The starting design is a 114-residue nanobody that rests its three CDRs and some framework residues against a mostly β-strand face of its target, a cupin type-2 domain-containing protein from the Parcubacteria group. All structures and outcomes here are computed, not measured, and real binding may differ.

Target sequence: MENKEKIKQRMLREGFSIISEYDDPPNEVFPDHDHPGDQLLIIVRGSIEVTVSGKTSILKPRDEIFFPAKVVHKAKIGPEGCLYIDGERPAAQE

Starting nanobody: QVQLQESGGGLVQAGGSLRLSCAASGSDFSNNQMGWYRQAPGKQREFVAISLLDLDIYAGSVKGRFTISRDNAKNTVYLQMNSLEPEDTAVYYCNVLLSGRQYWGQGTQVTVSA

Modelled complex:
């Protein structure tokens, strides 16, 4: 299992200015949403189901996904809960 | 160390097709996000397509025309570009996400003439 502090430090180096740690309960649902900026999720423990454009994948420890700004997605926390690190940054400028 | 090599760019007439390839090395990327971005002259680099596990994510401007796919045994991601328009003219960059960092290839030029 990768060290959470090491993950947060890498996110900072990559320009993610809002870094949050979540430990969400089993089966919690996050309906379709997007962000004005870029978002990086890195899974530490448990699992999370991610759905984009009708396709679904389950992310497990060490998996990561980068959502470019404005990409709509939804999520459902796995049956064992999910600990993950969430980094957000402004979308790339012109 | 991660290296990405794009190929398949070129000059094509509007309505035509191209297939881009990106061979990756330095790790097994089967469970990593790989994708394609592009940058037109004078513009910001923009997202085109991303592949992760069972997810395929497309920018709205290319949805229905472009298809991302991958061959994990070859550590390679592809972009099939159909119904090309002059607005698709750009340098196309391959990308892989590894341990929170995005790694980039050198790019391949795609030029779509009217």
């Amino acid at each position: 299992m990768e060290n959470k502090e090491k993950i947060k430090q890498r996110m900072l180096r990559e320009g993610f200015s809002i870094i949050s740690e979540y430990d969400d309960p089993p089966n919690e649902v996050f309906p379709d949403h997007d962000h004005p900026g870029d978002q990086l999720l890195i899974i530490v423990r448990g699992s999370i189901e991610v759905t984009v454009s009708g396709k679904t994948s389950i992310l497990k420890p060490r998996d990561e996904i980068f959502f470019p700004a404005k990409v709509v997605h939804k999520a459902k926390i796995g049956p064992e809960g999910c600990l993950y690190i969430d980094g957000e940054r402004p979308a790339a400028q012109e | 160390q991660v290296q990405l090599q794009e190929s398949g760019g070129g000059l094509v007439q509007a309505g035509g097709s191209l297939r881009l390839s990106c061979a990756a090395s330095g790790s097994d990327f089967s469970n990593n996000q790989m994708g394609w971005y592009r940058q037109a002259p004078g513009k910001q680099r923009e997202f085109v397509a991303i592949s992760l596990l069972d997810l395929d994510i497309y920018a709205g401007s290319v949805k229905g025309r472009f298809t991302i796919s991958r061959d994990n045994a070859k550590n390679t991601v592809y972009l099939q570009m159909n119904s090309l328009e002059p607005e698709d003219t750009a340098v196309y960059y391959c990308n892989v996400l590894l341990s929170g960092r995005q790694y980039w290839g050198q790019g391949t030029q795609v030029t779509v003439s009217a």

Numbering is sequential along each chain and follows no antibody scheme. In the binder's CDR3, L97 sits among target L40, E64, I65 and F66. Backbone hydrogen bonds join binder S99 to target R10 and E64, and binder G100 to the same E64. In CDR2, binder L52 meets target I65, binder L55 lies across target V50, K55, T56 and S57, and binder D56 forms a salt bridge with target K55. Binder Q33 and Q102 both touch target F66, while binder F47, I50 and I57 between them cover target V52, P68 and V71. This design is the first baseline, meaning the best design so far, on which each variant is built.

With L52F/R101Y, the binder is predicted to bind the target less readily. Binder L52 touches only target I65, whereas the phenylalanine also reaches L59, D63 and E64. Binder Y101 rests against target E14 as the arginine does, and binder Q102 stops packing against target F66. Removing a positive charge beside a glutamate may contribute, but the two substitutions cannot be separated.

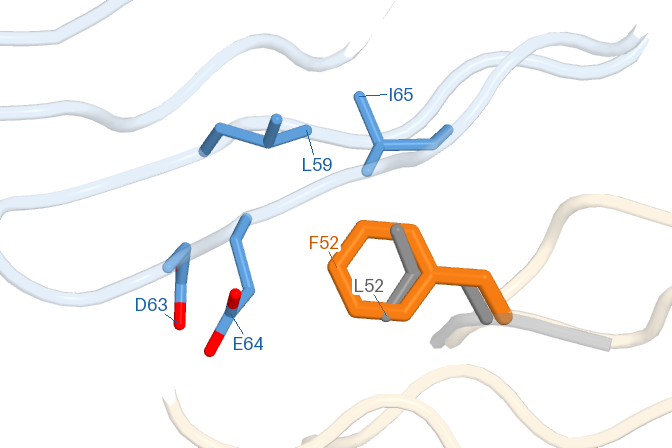
L52F beside target L59, D63, E64 and I65, with the old side chain gray, the new one orange and target residues blue. Here and below, any dashes link polar atoms that lie close in one sampled model; a bond that most other predictions lack is treated as absent in the text.

From what the model says, D54N/L97V likely diminishes binding severely. In the baseline, binder D54 makes a backbone hydrogen bond to target S57, and L97 occupies the patch around target L40 and F66. The variant cannot be placed reliably, so its contacts are unknown. Asparagine could in principle keep a backbone bond, which casts some suspicion on the shorter valine.

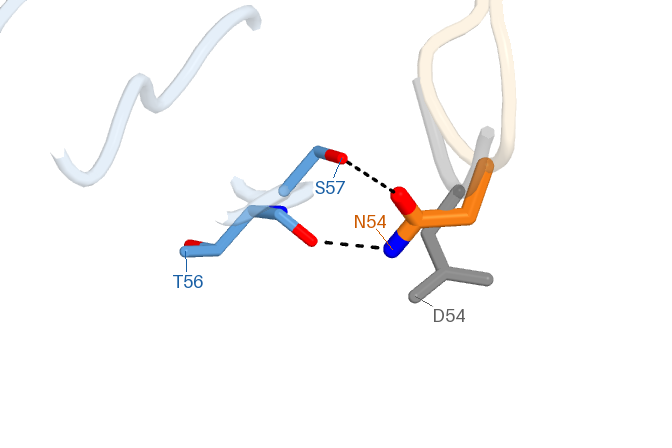
D54N near target T56 and S57.

Predicted outcome of L97S/R101L: a greatly destabilized complex. Serine puts a small polar group where binder L97 meets target L40, I65 and F66, and leucine removes the binder's charge next to target E14. No dependable binding mode emerges. The loss of hydrophobic bulk is a plausible cause, though either substitution could matter.

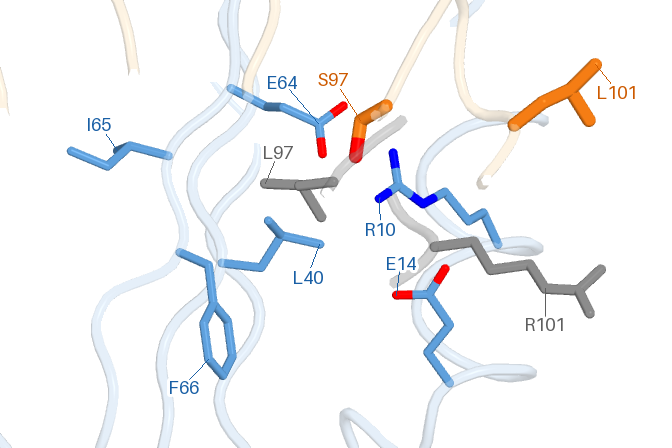
L97S/R101L with target R10, E14, L40, E64, I65 and F66.

The L53M/L97I variant's affinity is estimated to be far below the baseline's. Binder L53 originally leans on target S57, but the new complex is too uncertain to show where methionine goes. Isoleucine keeps the size and hydrophobicity of L97 while branching closer to the backbone. If that substitution is responsible, the target patch discriminates by shape as well.

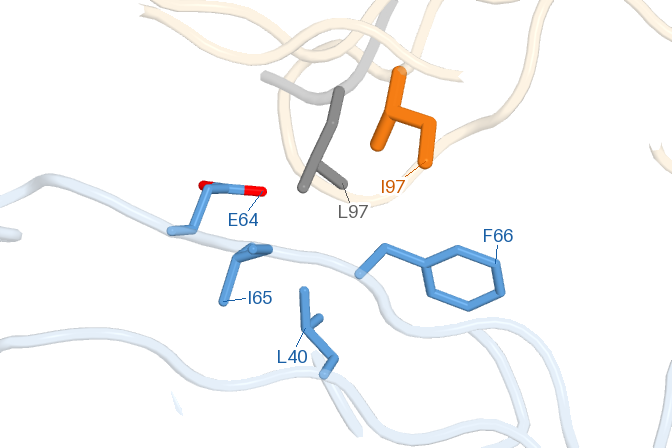
L97I among target L40, E64, I65 and F66.

The short version for I50M/L98K: binding is expected to be worse. Binder M50 keeps the isoleucine's contact with target P68 and adds F66, while binder F47 loses target V71. Binder position 98 only grazes target E64 as either leucine or lysine, so the new charge gains no salt bridge. The longer methionine may disturb the neighboring framework's fit.

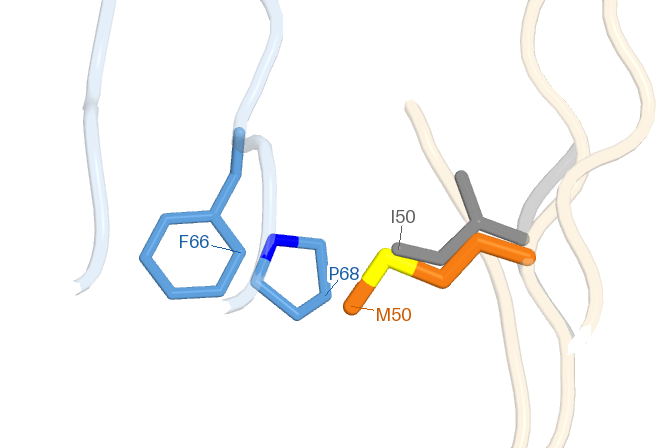
I50M against target F66 and P68.

The D54T/L97V variant, set against the baseline, is modelled as a much weaker binder. It has no trustworthy placement, so neither the backbone bond to target S57 nor the packing around target L40 can be confirmed. L97V now accompanies a large loss with two different residues at binder position 54. That points toward the valine, although both variants also give up D54.

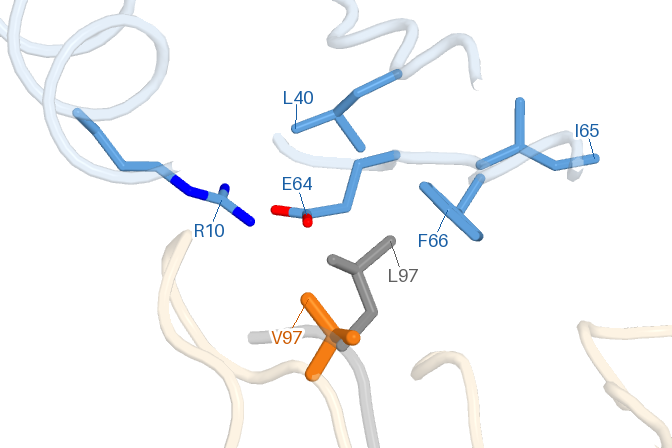
L97V with target R10, L40, E64, I65 and F66.

Carrying Q33S/Q102K, the binder is predicted to engage the target far less readily. Both baseline glutamines lie against target F66, with Q33 hydrogen bonding to its backbone and Q102 to target R89. The variant's position is unresolved. Serine may be too short for the first bond, and lysine would bring a positive charge toward the target arginine.

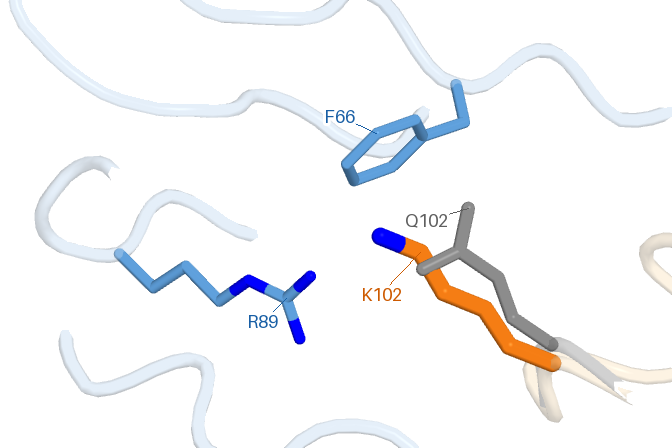
Q102K near target F66 and R89, with the variant superimposed on the earlier design's pose.

According to the model, S99D/R101Q likely has little effect on binding, and the baseline stays. Binder D99 keeps the backbone bonds to target R10 and E64, although its carboxylate lies near the like charge of E64. Binder Q101 still touches target E14. Bonds made through the main chain can survive a change of side chain, which may explain the tolerance.

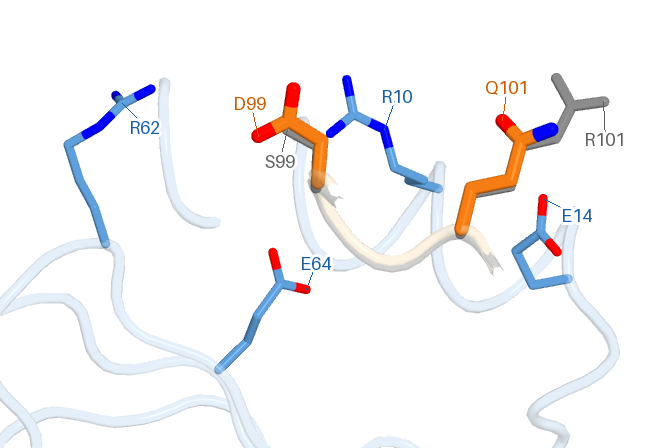
S99D/R101Q with target R10, E14, R62 and E64.

Computed outcome of L55F/L98Q: the complex is strongly destabilized. In the baseline, binder L55 fits against target V50, K55, T56 and S57, while L98 hardly reaches target E64. The model settles on no clear arrangement for the variant. A rigid ring may fit poorly at position 55, but L98 could also matter by supporting the shape of CDR3.

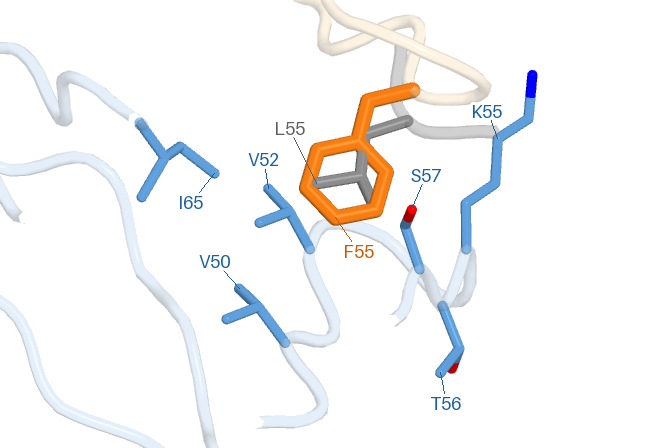
L55F among target V50, V52, K55, T56, S57 and I65.

For G100F/Q102Y, affinity is estimated to be much lower than the baseline's. Binder G100 normally makes a backbone bond to target E64, and Q102 spans target F66 and R89. With the two aromatic residues in place, no reliable contacts can be read. Phenylalanine may need more room than the glycine site offers, and tyrosine may not reproduce the glutamine's hydrogen bond.

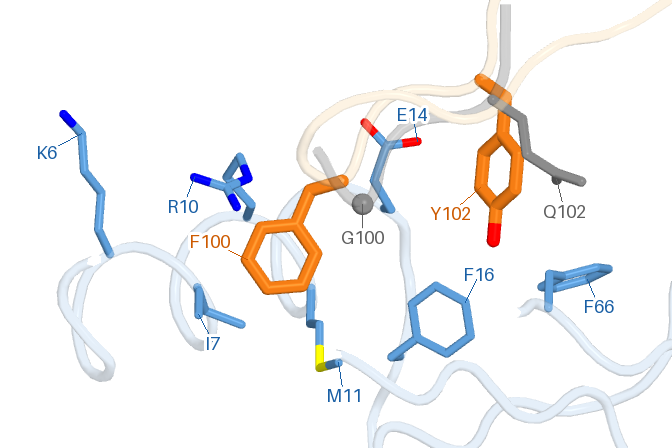
G100F/Q102Y laid over the earlier design's pose, near target residues including R10, M11, E14, F16 and F66.

In short, L52G/L55M is predicted to worsen binding. Binder G52 gives up target I65 and finds no lasting partner. Binder M55 keeps target K55 and gains V52, but leaves V50, T56 and S57. Elsewhere, binder L53 shifts from target S57 to I65, binder D56 loses its salt bridge, and binder L97 loses target I65. Together, the two leucines appear to hold CDR2 in register.

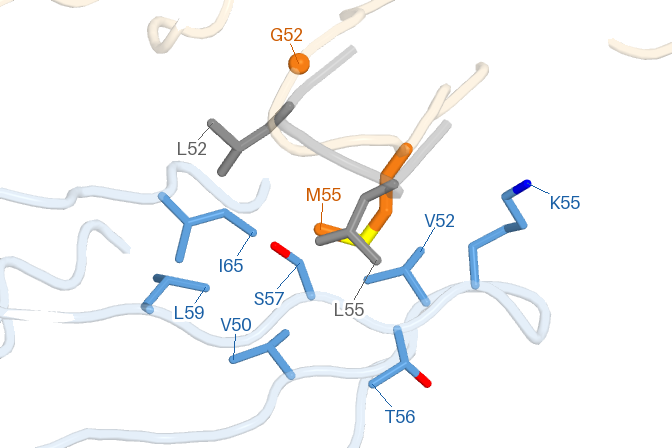
L52G/L55M with target V50, V52, K55, T56, S57, L59 and I65.

Set against the baseline, S99E/R101N is a weaker binder in the prediction. Binder E99 retains the backbone bonds to target R10 and E64, but N101 only skims target E14. Since glutamine keeps that contact in S99D/R101Q, asparagine may simply be too short. A cost from the new glutamate is also possible.

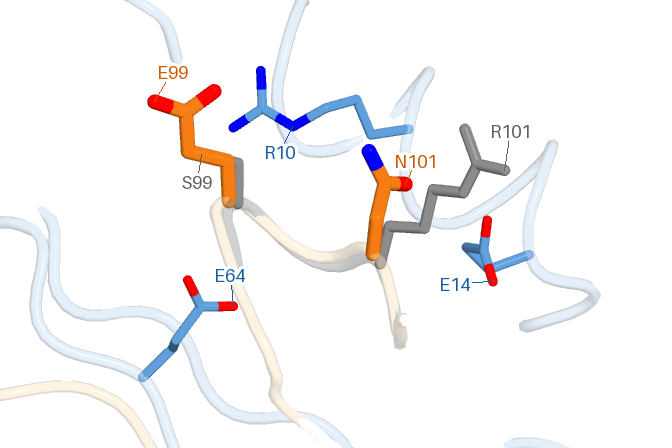
S99E/R101N beside target R10, E14 and E64.

With N31R/D54E, the binder is predicted to bind the target far more readily. In CDR1, binder N31 scarcely reaches target D63, whereas arginine forms a salt bridge with it, despite the positive target K60 nearby. Binder E54 keeps the backbone bond to target S57 and adds a further hydrogen bond to that serine. The bridge from binder D56 to target K55 is lost. Both longer side chains seem to reach polar partners that the shorter ones miss, and the pair is carried forward as the new baseline.

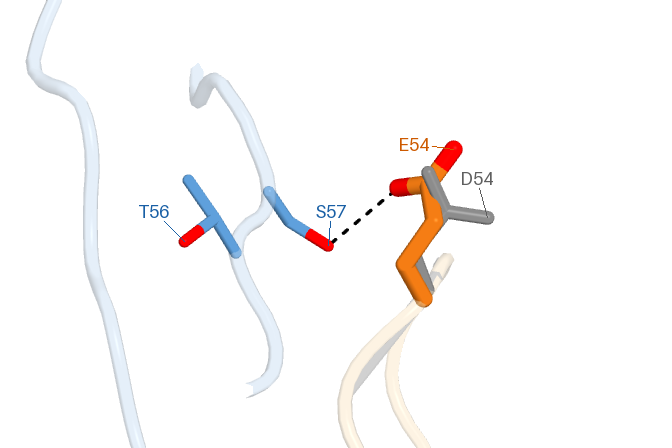
D54E beside target T56 and S57.

The model suggests that R31W/L53Q likely diminishes binding relative to this new baseline. Tryptophan loses the salt bridge to target D63 and makes no consistent contact in its place. Binder Q53 still rests on target S57, but binder E54 loses its added hydrogen bond and binder L55 loses target V50. Both the missing charge pair and a looser CDR2 could contribute.

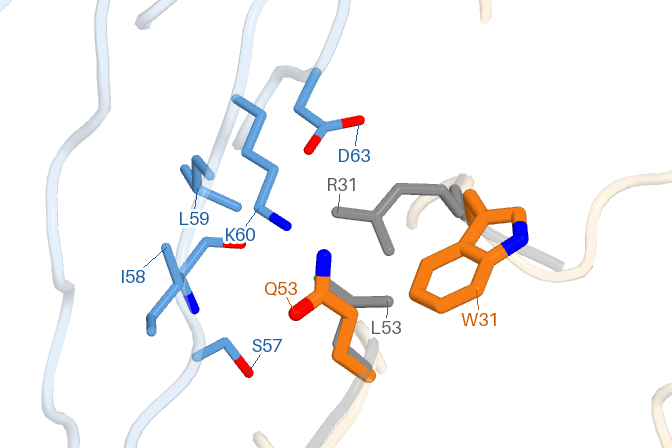
R31W/L53Q with target S57, I58, L59, K60 and D63.

Modelled outcome of L53Y/S99Y: the complex is about as stable as before. Binder Y53 extends from target S57 to L59 and D63, hydrogen bonding to the latter. Binder Y99 keeps its backbone bonds and lies against target R10. Binder R31 gains a bond to the backbone of target P61 and is no longer close to K60, while binder I57 picks up target F67. The contacts do not explain why these additions bring no gain, and neither substitution is kept.

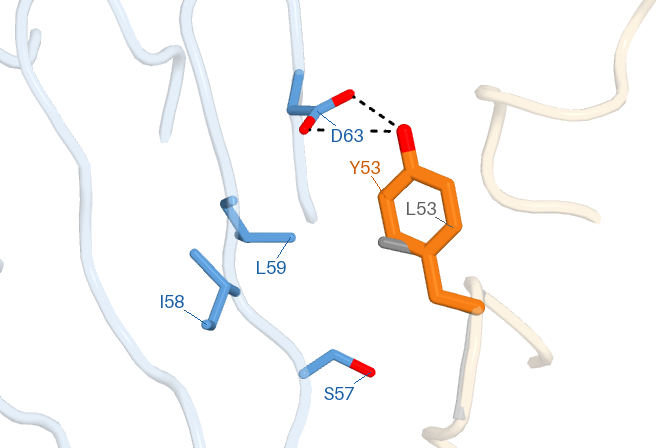
L53Y near target S57, I58, L59 and D63.

The estimated affinity of L52M/L53E is far lower than that of the baseline. Binder M52 preserves the contact with target I65, but E53 nearly loses touch with target S57. Binder E54 loses its added bond to that serine, and Q102 no longer lies against target F66. Because a tyrosine at binder position 53 can reach target D63, a glutamate there may be repelled by it.

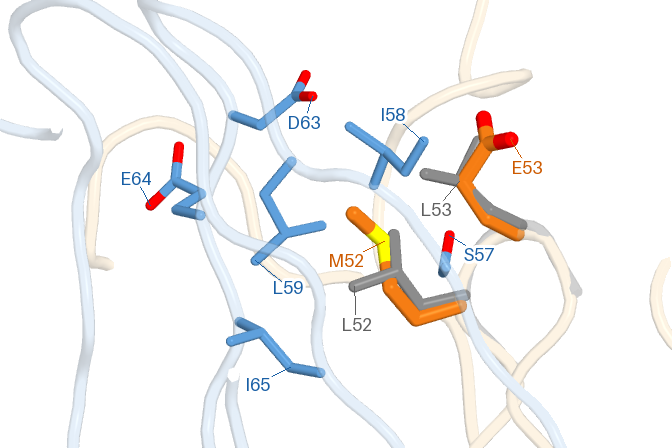
L52M/L53E with target S57, I58, L59, D63, E64 and I65.

The short version for R31T/L52F: much worse predicted binding. Threonine only brushes target D63, so the arginine's salt bridge disappears. Binder F52 adds target L59 to its I65 contact, and binder D56 regains target K55, without making up the difference. The lost bridge is a reasonable explanation, but L52F also appears in an earlier unfavorable pair and may share the cost.

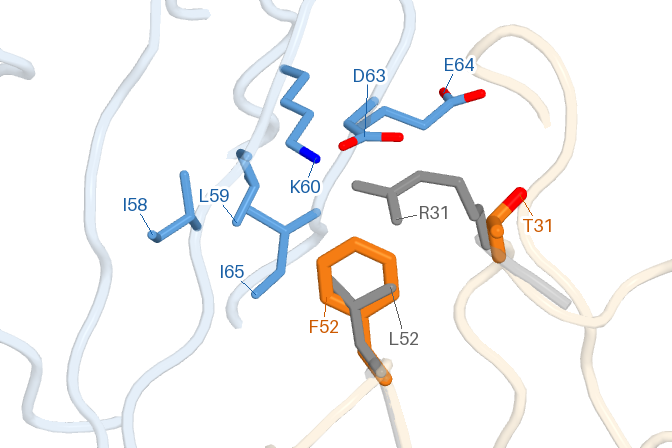
R31T/L52F with target I58, L59, K60, D63, E64 and I65.

The S99D/G100A variant, set against the baseline, is computed to be a stronger binder. Both positions keep their backbone bonds. The alanine's methyl group now meets R10 and M11 on the target helix, and binder D99 also rests against R10, while sitting near the like charge of target E64. The bridge between binder D56 and target K55 returns. S99D brings no gain in its earlier pairing, which hints that alanine helps by filling a small gap, though no variant isolates it. Both substitutions enter the baseline.

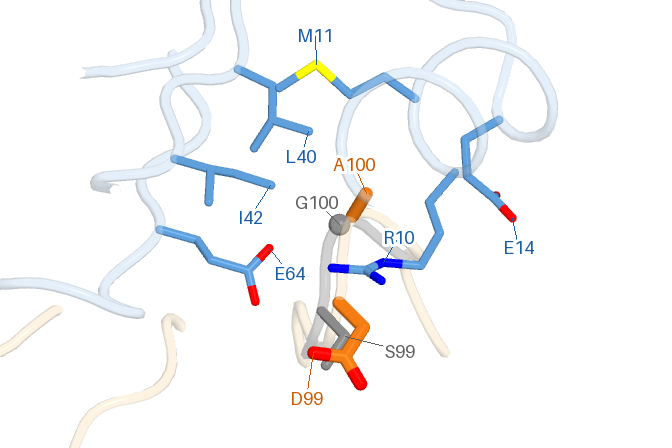
S99D/G100A among target R10, M11, E14, L40, I42 and E64.

With E54D/D56E, the binder is expected to bind about as before, so the baseline is retained. Binder D54 keeps the backbone bond to target S57 but drops the additional hydrogen bond, and E56 maintains the salt bridge to target K55. Unless E56 compensates, the extra bond seems to count for little, suggesting that R31 supplies much of the earlier gain from N31R/D54E.

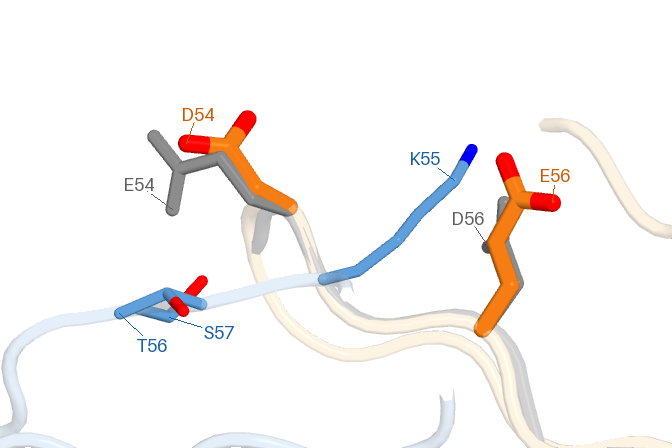
E54D/D56E beside target K55, T56 and S57.

The best design overall is N31R/D54E/S99D/G100A. It is predicted to bind far better than the starting nanobody, and its interface is modelled with confidence.

Final sequence: QVQLQESGGGLVQAGGSLRLSCAASGSDFSRNQMGWYRQAPGKQREFVAISLLELDIYAGSVKGRFTISRDNAKNTVYLQMNSLEPEDTAVYYCNVLLDARQYWGQGTQVTVSA

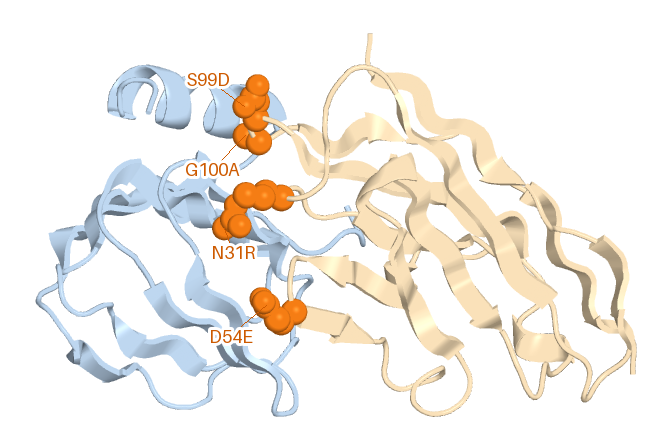
The whole final complex, with the target pale blue, the binder pale orange and the side chains of N31R/D54E/S99D/G100A as orange spheres.

Against this target, the predictions favor closely fitted aliphatic side chains on the strands, with polar contacts around them. Binder position 97 is best left as leucine, against target L40, E64 and I65: every variant that replaces it, even with isoleucine, fares far worse, although each carries a second substitution. Binder L52 and L55 are also worth preserving. So are Q33, which bonds to the backbone of target F66, and the hydrophobic cover that F47, I50 and I57 give to target V52, P68 and V71. Variants replacing binder Q102 fare poorly too, though it is not among the final design's main contacts.

Around this core, the predictions favor a long positive side chain at binder position 31, arginine, to pair with target D63. Either acidic residue appears acceptable at binder positions 54 and 56, facing target S57 and K55. In CDR3, the backbone at positions 99 and 100 should keep its bonds to target R10 and E64. Position 99 accepts varied side chains, position 100 appears to suit a small one such as alanine, and position 101 seems to need enough length to reach target E14.

The changes to avoid, judging from paired substitutions, are short or β-branched residues at binder position 97, phenylalanine at 52, 55 or 100, a negative charge at 53, and loss of the arginine at 31. Added contacts from larger side chains do not by themselves improve predicted binding.